User: What surface of the target does this minibinder cover? The target is a nucleoside triphosphate pyrophosphatase from Pseudomonadota.

Target: MLILASASSHRAELLERLRLPFQVRPADVAEKALPREPPVDMAKRLAEAKALAVHRLIPGAVIIGSDQVATLDGELVRKPGGRAAARRQLEAASGRLVQFDTAVCVCAPDGSIQLENVPFRVQFRELSAPGIEAYLDQEQPYDCAGSFRAEGLGIVLFERLEGDDPTALIGLPLIALSRMLRRIGYPLPD

Starting binder: MSLERLFSDEESMEELLEIALEIARRRFGGGLFDEDALYAQLRAFYNYLRKYRDEFSAEERAELFAEAFEIIIEEFKEKRREREQ

Structure prediction before any mutation:
């Protein structure tokens, strides 16, 4: 049995693309940064923690955990929660490079784990104040770190996308995940 | 268990994690937090400290783990208060 340890509808939609049956079982883990932990290692820790938490409950299953952090000049960019904060995030990102680090963990029934980080970078265009307001009016991206949805209208804000796997930007790195699942015997096309 | 053995192998990991869980049970009772979630988070951070043991002294790793324990526990307490309001 395959289980996605995430409440994220975006991750579930992405996982459906692999055409394997799976169940969703969210893990309630603490999400604060820990001491001396870089953002990329935070994403990896949280992906691992989500998978391990569900594994302890259902040890016979294969568990997928994932987590994503966004950074601007090395500083965490959080979900804005509201329009004023979203405006500030887009103003800060204007003309700059935002990095997303998306970690994915596969925990096998025997408790062994595979863990990978997949970076992806978004180069923003220089954004005008009216352009930001128009984007926020149309998309209302207040539950998204960085205040945009790349799979939606957010694409119009970018100058360039840099990375190996655009599904990582959305929230679940399917290229890495498919490799991890093949290693433990899932019948994905090789 | 000496500081140098800490973060060295699976047995020392399980020993430390069980001590941490027992401390949490004594301080807060079994209903305050999900033990499986606490275990998983501490194990994941333990693995992080072990992977980077060349960057941290044995004393630093022990201090960071103890600090992480307190941060995680405090967040569970905050989440419980929010759900009860």
């Amino acid at each position: 049995m395959l289980i996605l340890a995430s409440a994220s509808s975006h991750r579930a939609e992405l996982l459906e693309r692999l055409r394997l049956p799976f169940q969703v079982r969210p893990a309630d883990v603490a999400e604060k940064a820990l001491p001396r932990e870089p953002p990329v290692d935070m994403a990896k820790r949280l992906a691992e923690a989500k998978a391990l938490a569900v594994h302890r409950l259902i040890p016979g299953a294969v568990i997928i955990g994932s987590d994503q952090v966004a950074t601007l000049d090395g500083e965490l960019v959080r979900k804005p929660g509201g329009r004023a904060a979203a405006r500030r995030q887009l103003e800060a990102a204007s003309g700059r490079l935002v990095q997303f680090d998306t970690a994915v963990c596969v925990c096998a029934p025997d408790g062994s784990i595979q863990l990978e980080n997949v970076p992806f970078r978004v180069q923003f265009r220089e954004l005008s104040a009216p352009g930001i307001e128009a984007y926020l009016d149309q998309e209302q991206p207040y539950d998204c770190a960085g205040s945009f949805r790349a799979e939606g209208l957010g694409i119009v804000l970018f100058e360039r996308l840099e990375g190996d796997d655009p599904t990582a930007l959305i929230g679940l790195p399917l290229i890495a995940l498919s490799r991890m699942l093949r290693r433990i015997g899932y019948p994905l096309p090789d | 268990m000496s500081l140098e053995r800490l973060f060295s192998d699976e047995e020392s990991m399980e020993e430390l994690l069980e001590i941490a869980l027992e401390i949490a049970r004594r301080r807060f009772g079994g209903g305050l937090f999900d033990e499986d979630a606490l275990y998983a988070q501490l194990r994941a951070f333990y693995n992080y400290l072990r992977k980077y043991r060349d960057e941290f002294s044995a004393e630093e790793r022990a201090e960071l783990f103890a600090e992480a324990f307190e941060i995680i526990i405090e967040e569970f307490k905050e989440k419980r208060r929010e759900r009860e309001q």

Expert: The binder's second and third helices cover a target loop, Asp28 to Pro38, and the following helix, Asp41 to Leu57. All structures and outcomes here are computed predictions, not measurements.

User: What does the first round, Ala40Arg, Leu64Gln, Ile72Val and Glu75Asp, do to the binder?

Expert: Predicted affinity decreases sharply, and no reliable pose emerges. Ala40 sat against the target's Ala49, Leu52 and Ala53, where arginine may not fit. The other three positions lined the target loop, so the blame could be shared.

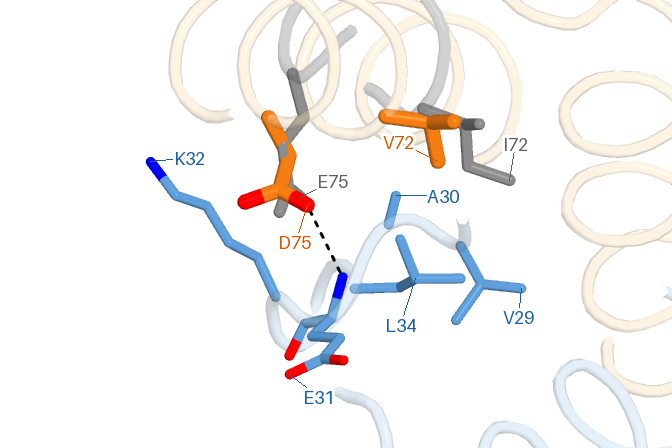
Glu75Asp and Ile72Val, old side chains gray and new orange, with target Ala30, Glu31, Lys32 and Leu34 in blue. Dashes in these pictures mark polar contacts in a single prediction; the text follows the consensus of the predictions, so the two can differ.

User: What about Glu60Asp, Glu67Leu, Ala68Glu and Phe76Leu?

Expert: They are computed to be very unfavorable, leaving the binder's placement uncertain. Ala68 rested on the target's Leu34, and putting a charge against that hydrophobic side chain is one plausible cause.

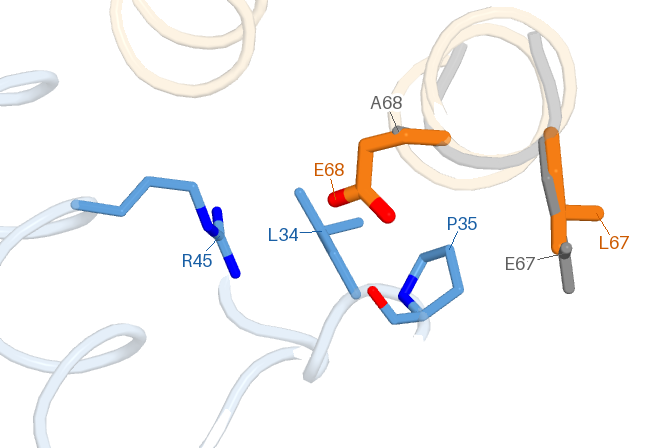
Ala68Glu and Glu67Leu, overlaid on the earlier pose, near target Leu34 and Pro35.

User: And Asp36Leu with Phe76Leu?

Expert: The modelled interaction gets weaker. Leu36 still touches the target's Arg56 but cannot form aspartate's salt bridge, while Leu76 settles against target Ala30. Binder Glu78 and Lys79 each lose a polar contact with the target loop, which may contribute.

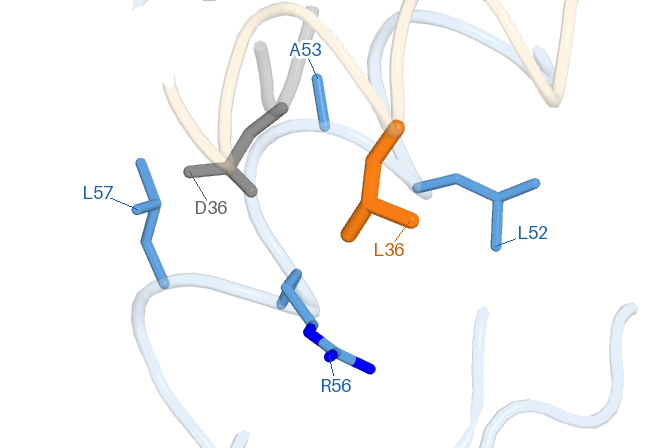
Asp36Leu near target Arg56 and Leu57.

User: How do Ala68Lys and Lys79Leu fare?

Expert: Predicted affinity decreases greatly, with no dependable pose. Lys68 would bring charge to the target's Leu34, and Leu79 cannot keep lysine's salt bridge to target Asp28. Either could be responsible.

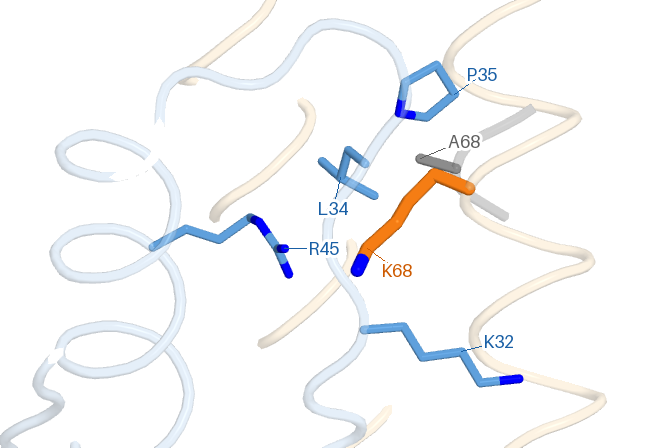
Ala68Lys near target Leu34 and Pro35.

User: What does Tyr52Lys do alone?

Expert: Predicted affinity increases, making this the best design so far. Both side chains only graze the target's Asp41, so the contacts don't explain the gain, though lysine's charge may suit that acidic neighbor.

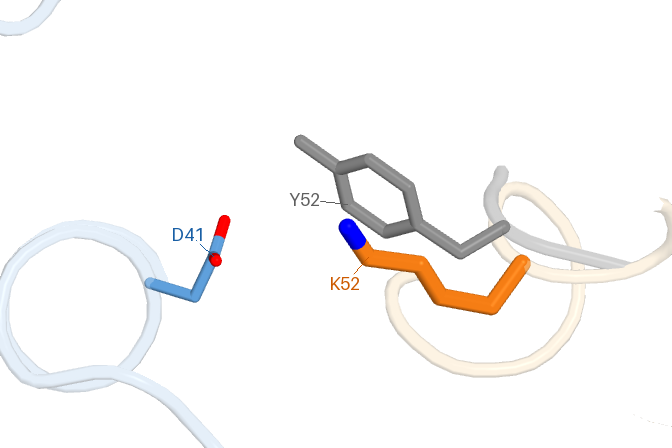
Tyr52Lys near target Asp41.

User: With Lys52 carried forward, what about Ala40Lys and Arg83Ile?

Expert: The modelled interaction gets much weaker, and the pose becomes uncertain. Arg83 only brushed the target's Asp28, so crowding at binder position 40 seems the likelier cause.

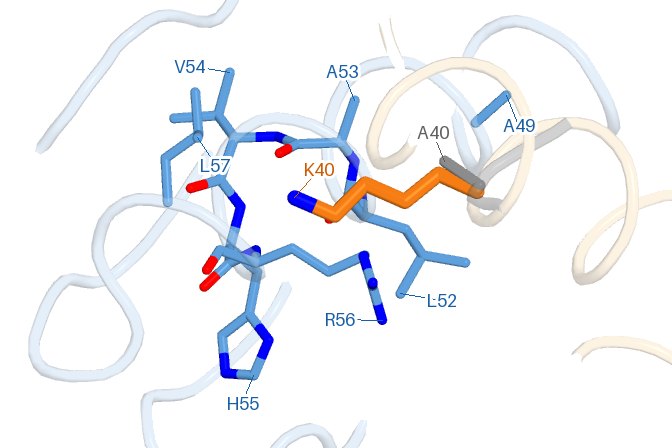
Ala40Lys, overlaid on the earlier pose, near target Ala49, Leu52 and Ala53.

User: And Glu67Ser, Ala68Glu, Glu75Asp and Arg83Lys?

Expert: This round is computed to be strongly unfavorable and yields no trustworthy pose. A charge again replaces the alanine facing target Leu34. Aspartate may also be too short to keep Glu75's hydrogen bonds to the target backbone at Glu31 and Lys32.

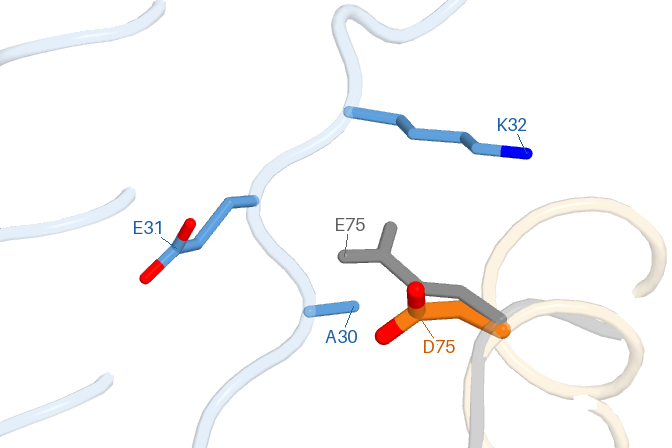
Glu75Asp, overlaid on the earlier pose, near target Ala30, Glu31 and Lys32.

User: What happens with Ala40Asp, Tyr48Gln, Leu64Lys and Lys79Asp?

Expert: Predicted affinity decreases steeply, and the binder cannot be placed reliably. Tyr48 hydrogen-bonded to the target's Arg36 backbone and lay against Glu37, Pro38 and Asp41, which glutamine may not manage. Asp79 could also repel target Asp28.

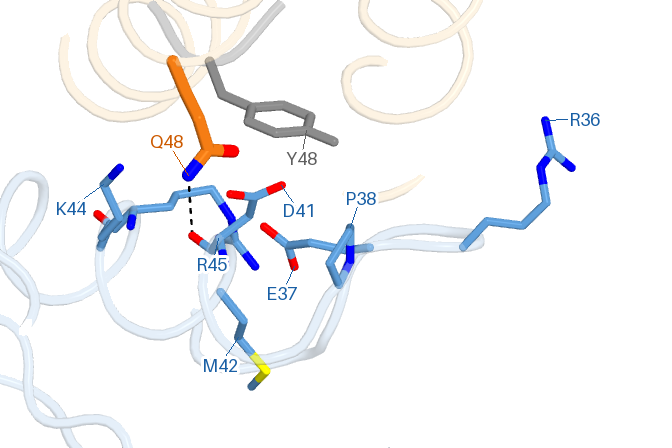
Tyr48Gln near target Arg36, Glu37, Pro38 and Asp41.

User: How about Arg43Lys, Lys52Leu, Glu67Val and Lys79Glu?

Expert: The modelled interaction gets far weaker. Lys43 and Val67 preserve contacts with the target's Leu52 and Pro35, respectively. Glu79 loses the salt bridge to target Asp28 and the hydrogen bond to Val29's backbone. That probably hurts, as may giving up Lys52.

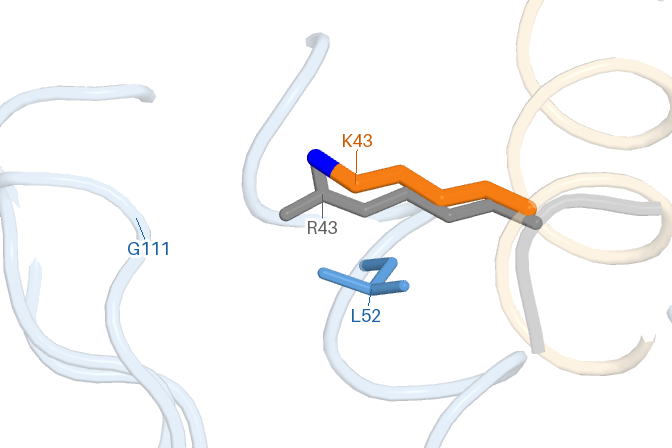
Arg43Lys near target Leu52 and Gly111.

User: And Ala40Tyr, Gln41Met, Phe56Tyr and Glu67Leu?

Expert: Together they are computed to be very unfavorable. Met41 lacks glutamine's hydrogen bonds to the target's Ala30 and Arg45. Tyr40 keeps alanine's partners, but binder Tyr39, Arg43 and Ala44 each lose a contact with the target helix, suggesting that the ring wedges the helices apart.

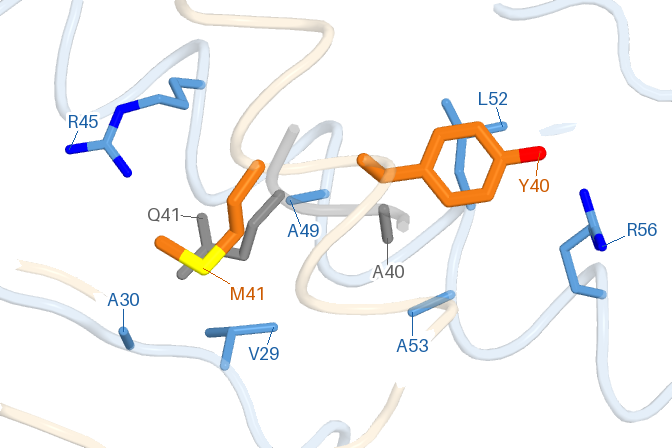
Gln41Met and Ala40Tyr near target Ala30, Arg45, Ala49 and Leu52.

User: What of Gln41Arg, Arg43Lys, Glu78Asp and Lys79Leu?

Expert: There is a large decrease in predicted affinity. Arg41 puts positive charge beside the target's Arg45, and positions 78 and 79 lose their salt bridges to target Lys32 and Asp28. A new bridge from binder Lys52 to target Asp41 apparently cannot compensate.

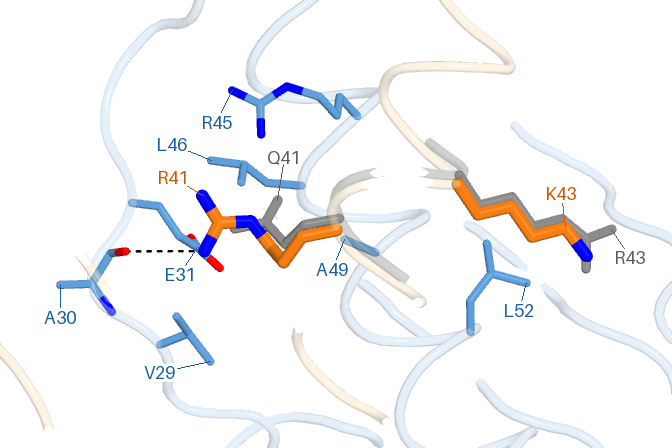
Gln41Arg and Arg43Lys near target Val29, Ala30, Arg45 and Leu52.

User: And Ala40Gln, Phe56Leu, Glu78His and Arg83His?

Expert: The modelled interaction gets much weaker. Of alanine's partners, Gln40 retains only target Leu52. Leu56 hardly reaches the target's Arg36, where phenylalanine rested, and His78 drops the salt bridge to Lys32. These losses probably add up.

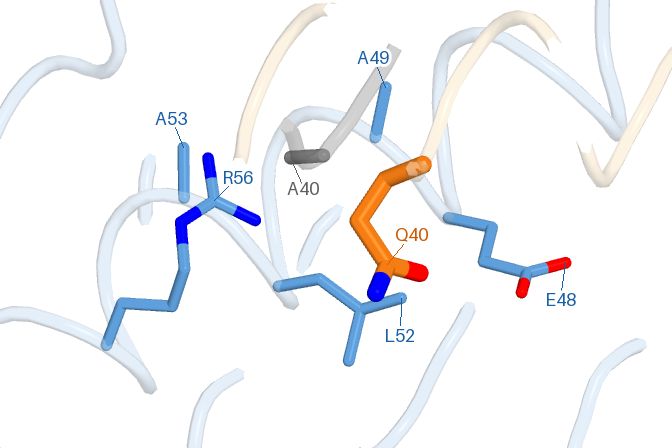
Ala40Gln near target Ala49, Leu52 and Ala53.

User: What does Phe45Tyr do by itself?

Expert: Predicted affinity is essentially unchanged, so the mutation is not kept. The ring stays against the target's Leu34 and Arg45, exchanging contact with Glu37 for a hydrogen bond to Pro35's backbone, seemingly an even trade.

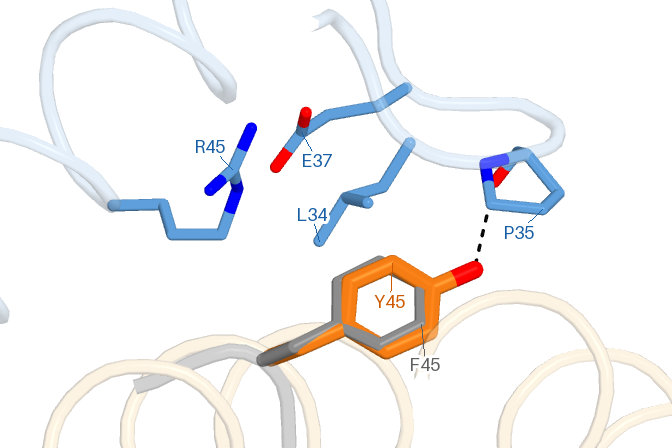
Phe45Tyr near target Leu34, Pro35, Glu37 and Arg45.

User: And Phe45Tyr combined with Ala37Asn, Ala40Gly and Leu64Met?

Expert: The modelled interaction gets stronger, and all four enter the best design so far. Asn37 hydrogen-bonds to the backbone of target Asp28, which alanine scarcely reached. Gly40 only skims the target helix, Met64 keeps leucine's contacts with target Pro35 and Arg36, and Tyr45 repeats its hydrogen bond. Since Phe45Tyr alone was neutral, the gain probably involves the other mutations.

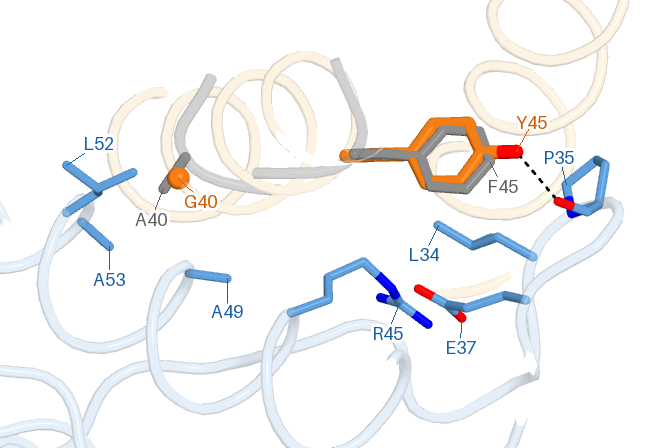
Phe45Tyr and Ala40Gly near target Pro35, Arg45, Ala49 and Leu52.

User: From there, what about Asp36Ala and Gln41Gly?

Expert: The pair is computed to be favorable and is kept. Ala36 gives up the salt bridge to target Arg56 but touches both Arg56 and Leu57. Gly41 sheds most of glutamine's contacts, including the hydrogen bond to target Arg45. Binder Asn37, Ile71 and Lys79 gain contacts with the target loop, so smaller side chains may let the binder seat better.

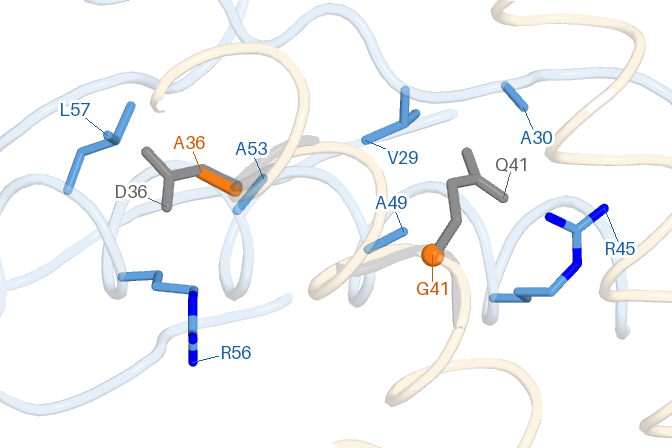
Gln41Gly and Asp36Ala near target Arg45, Ala49, Arg56 and Leu57.

User: And Asn47His?

Expert: Predicted affinity holds about steady, so Asn47 stays. Both side chains hydrogen-bond to the target's Glu48, and histidine's extra packing there appears to add little.

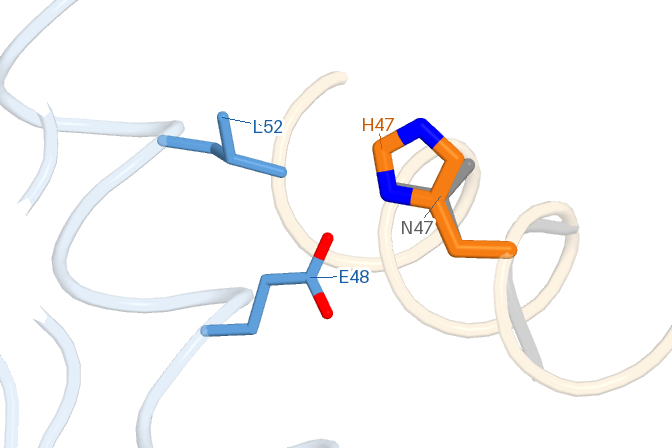
Asn47His near target Glu48 and Leu52.

User: Which design is best overall?

Expert: It carries Asp36Ala, Ala37Asn, Ala40Gly, Gln41Gly, Phe45Tyr, Tyr52Lys and Leu64Met. Its predicted affinity is far above the starting binder's, and its interface is modelled with confidence.

Final binder: MSLERLFSDEESMEELLEIALEIARRRFGGGLFDEANLYGGLRAYYNYLRKKRDEFSAEERAEMFAEAFEIIIEEFKEKRREREQ

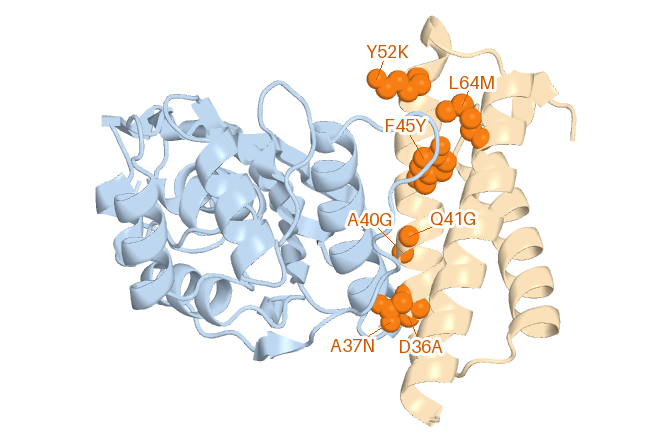
The final complex, target pale blue and binder pale orange, with side chains that differ from the start as orange spheres.

User: What does this target want from a binder?

Expert: The predictions favor small residues at binder positions 36, 40 and 41, facing the target helix. Around the target's Leu34 and Pro35 they favor nonpolar packing from an aromatic ring at 45, Met64, Ala68, Ile71 and Ile72.

The target loop's backbone takes hydrogen bonds from binder Asn37, Tyr48, Glu75 and Lys79. Complementary charges pair binder Glu78 with target Lys32 and binder Lys79 with target Asp28, and lysine is preferred to tyrosine at binder position 52.

The predictions argue against anything larger than alanine at 40, charge at 68, and losing Lys79. Those mutations always came with others, so these are recurring patterns rather than isolated effects.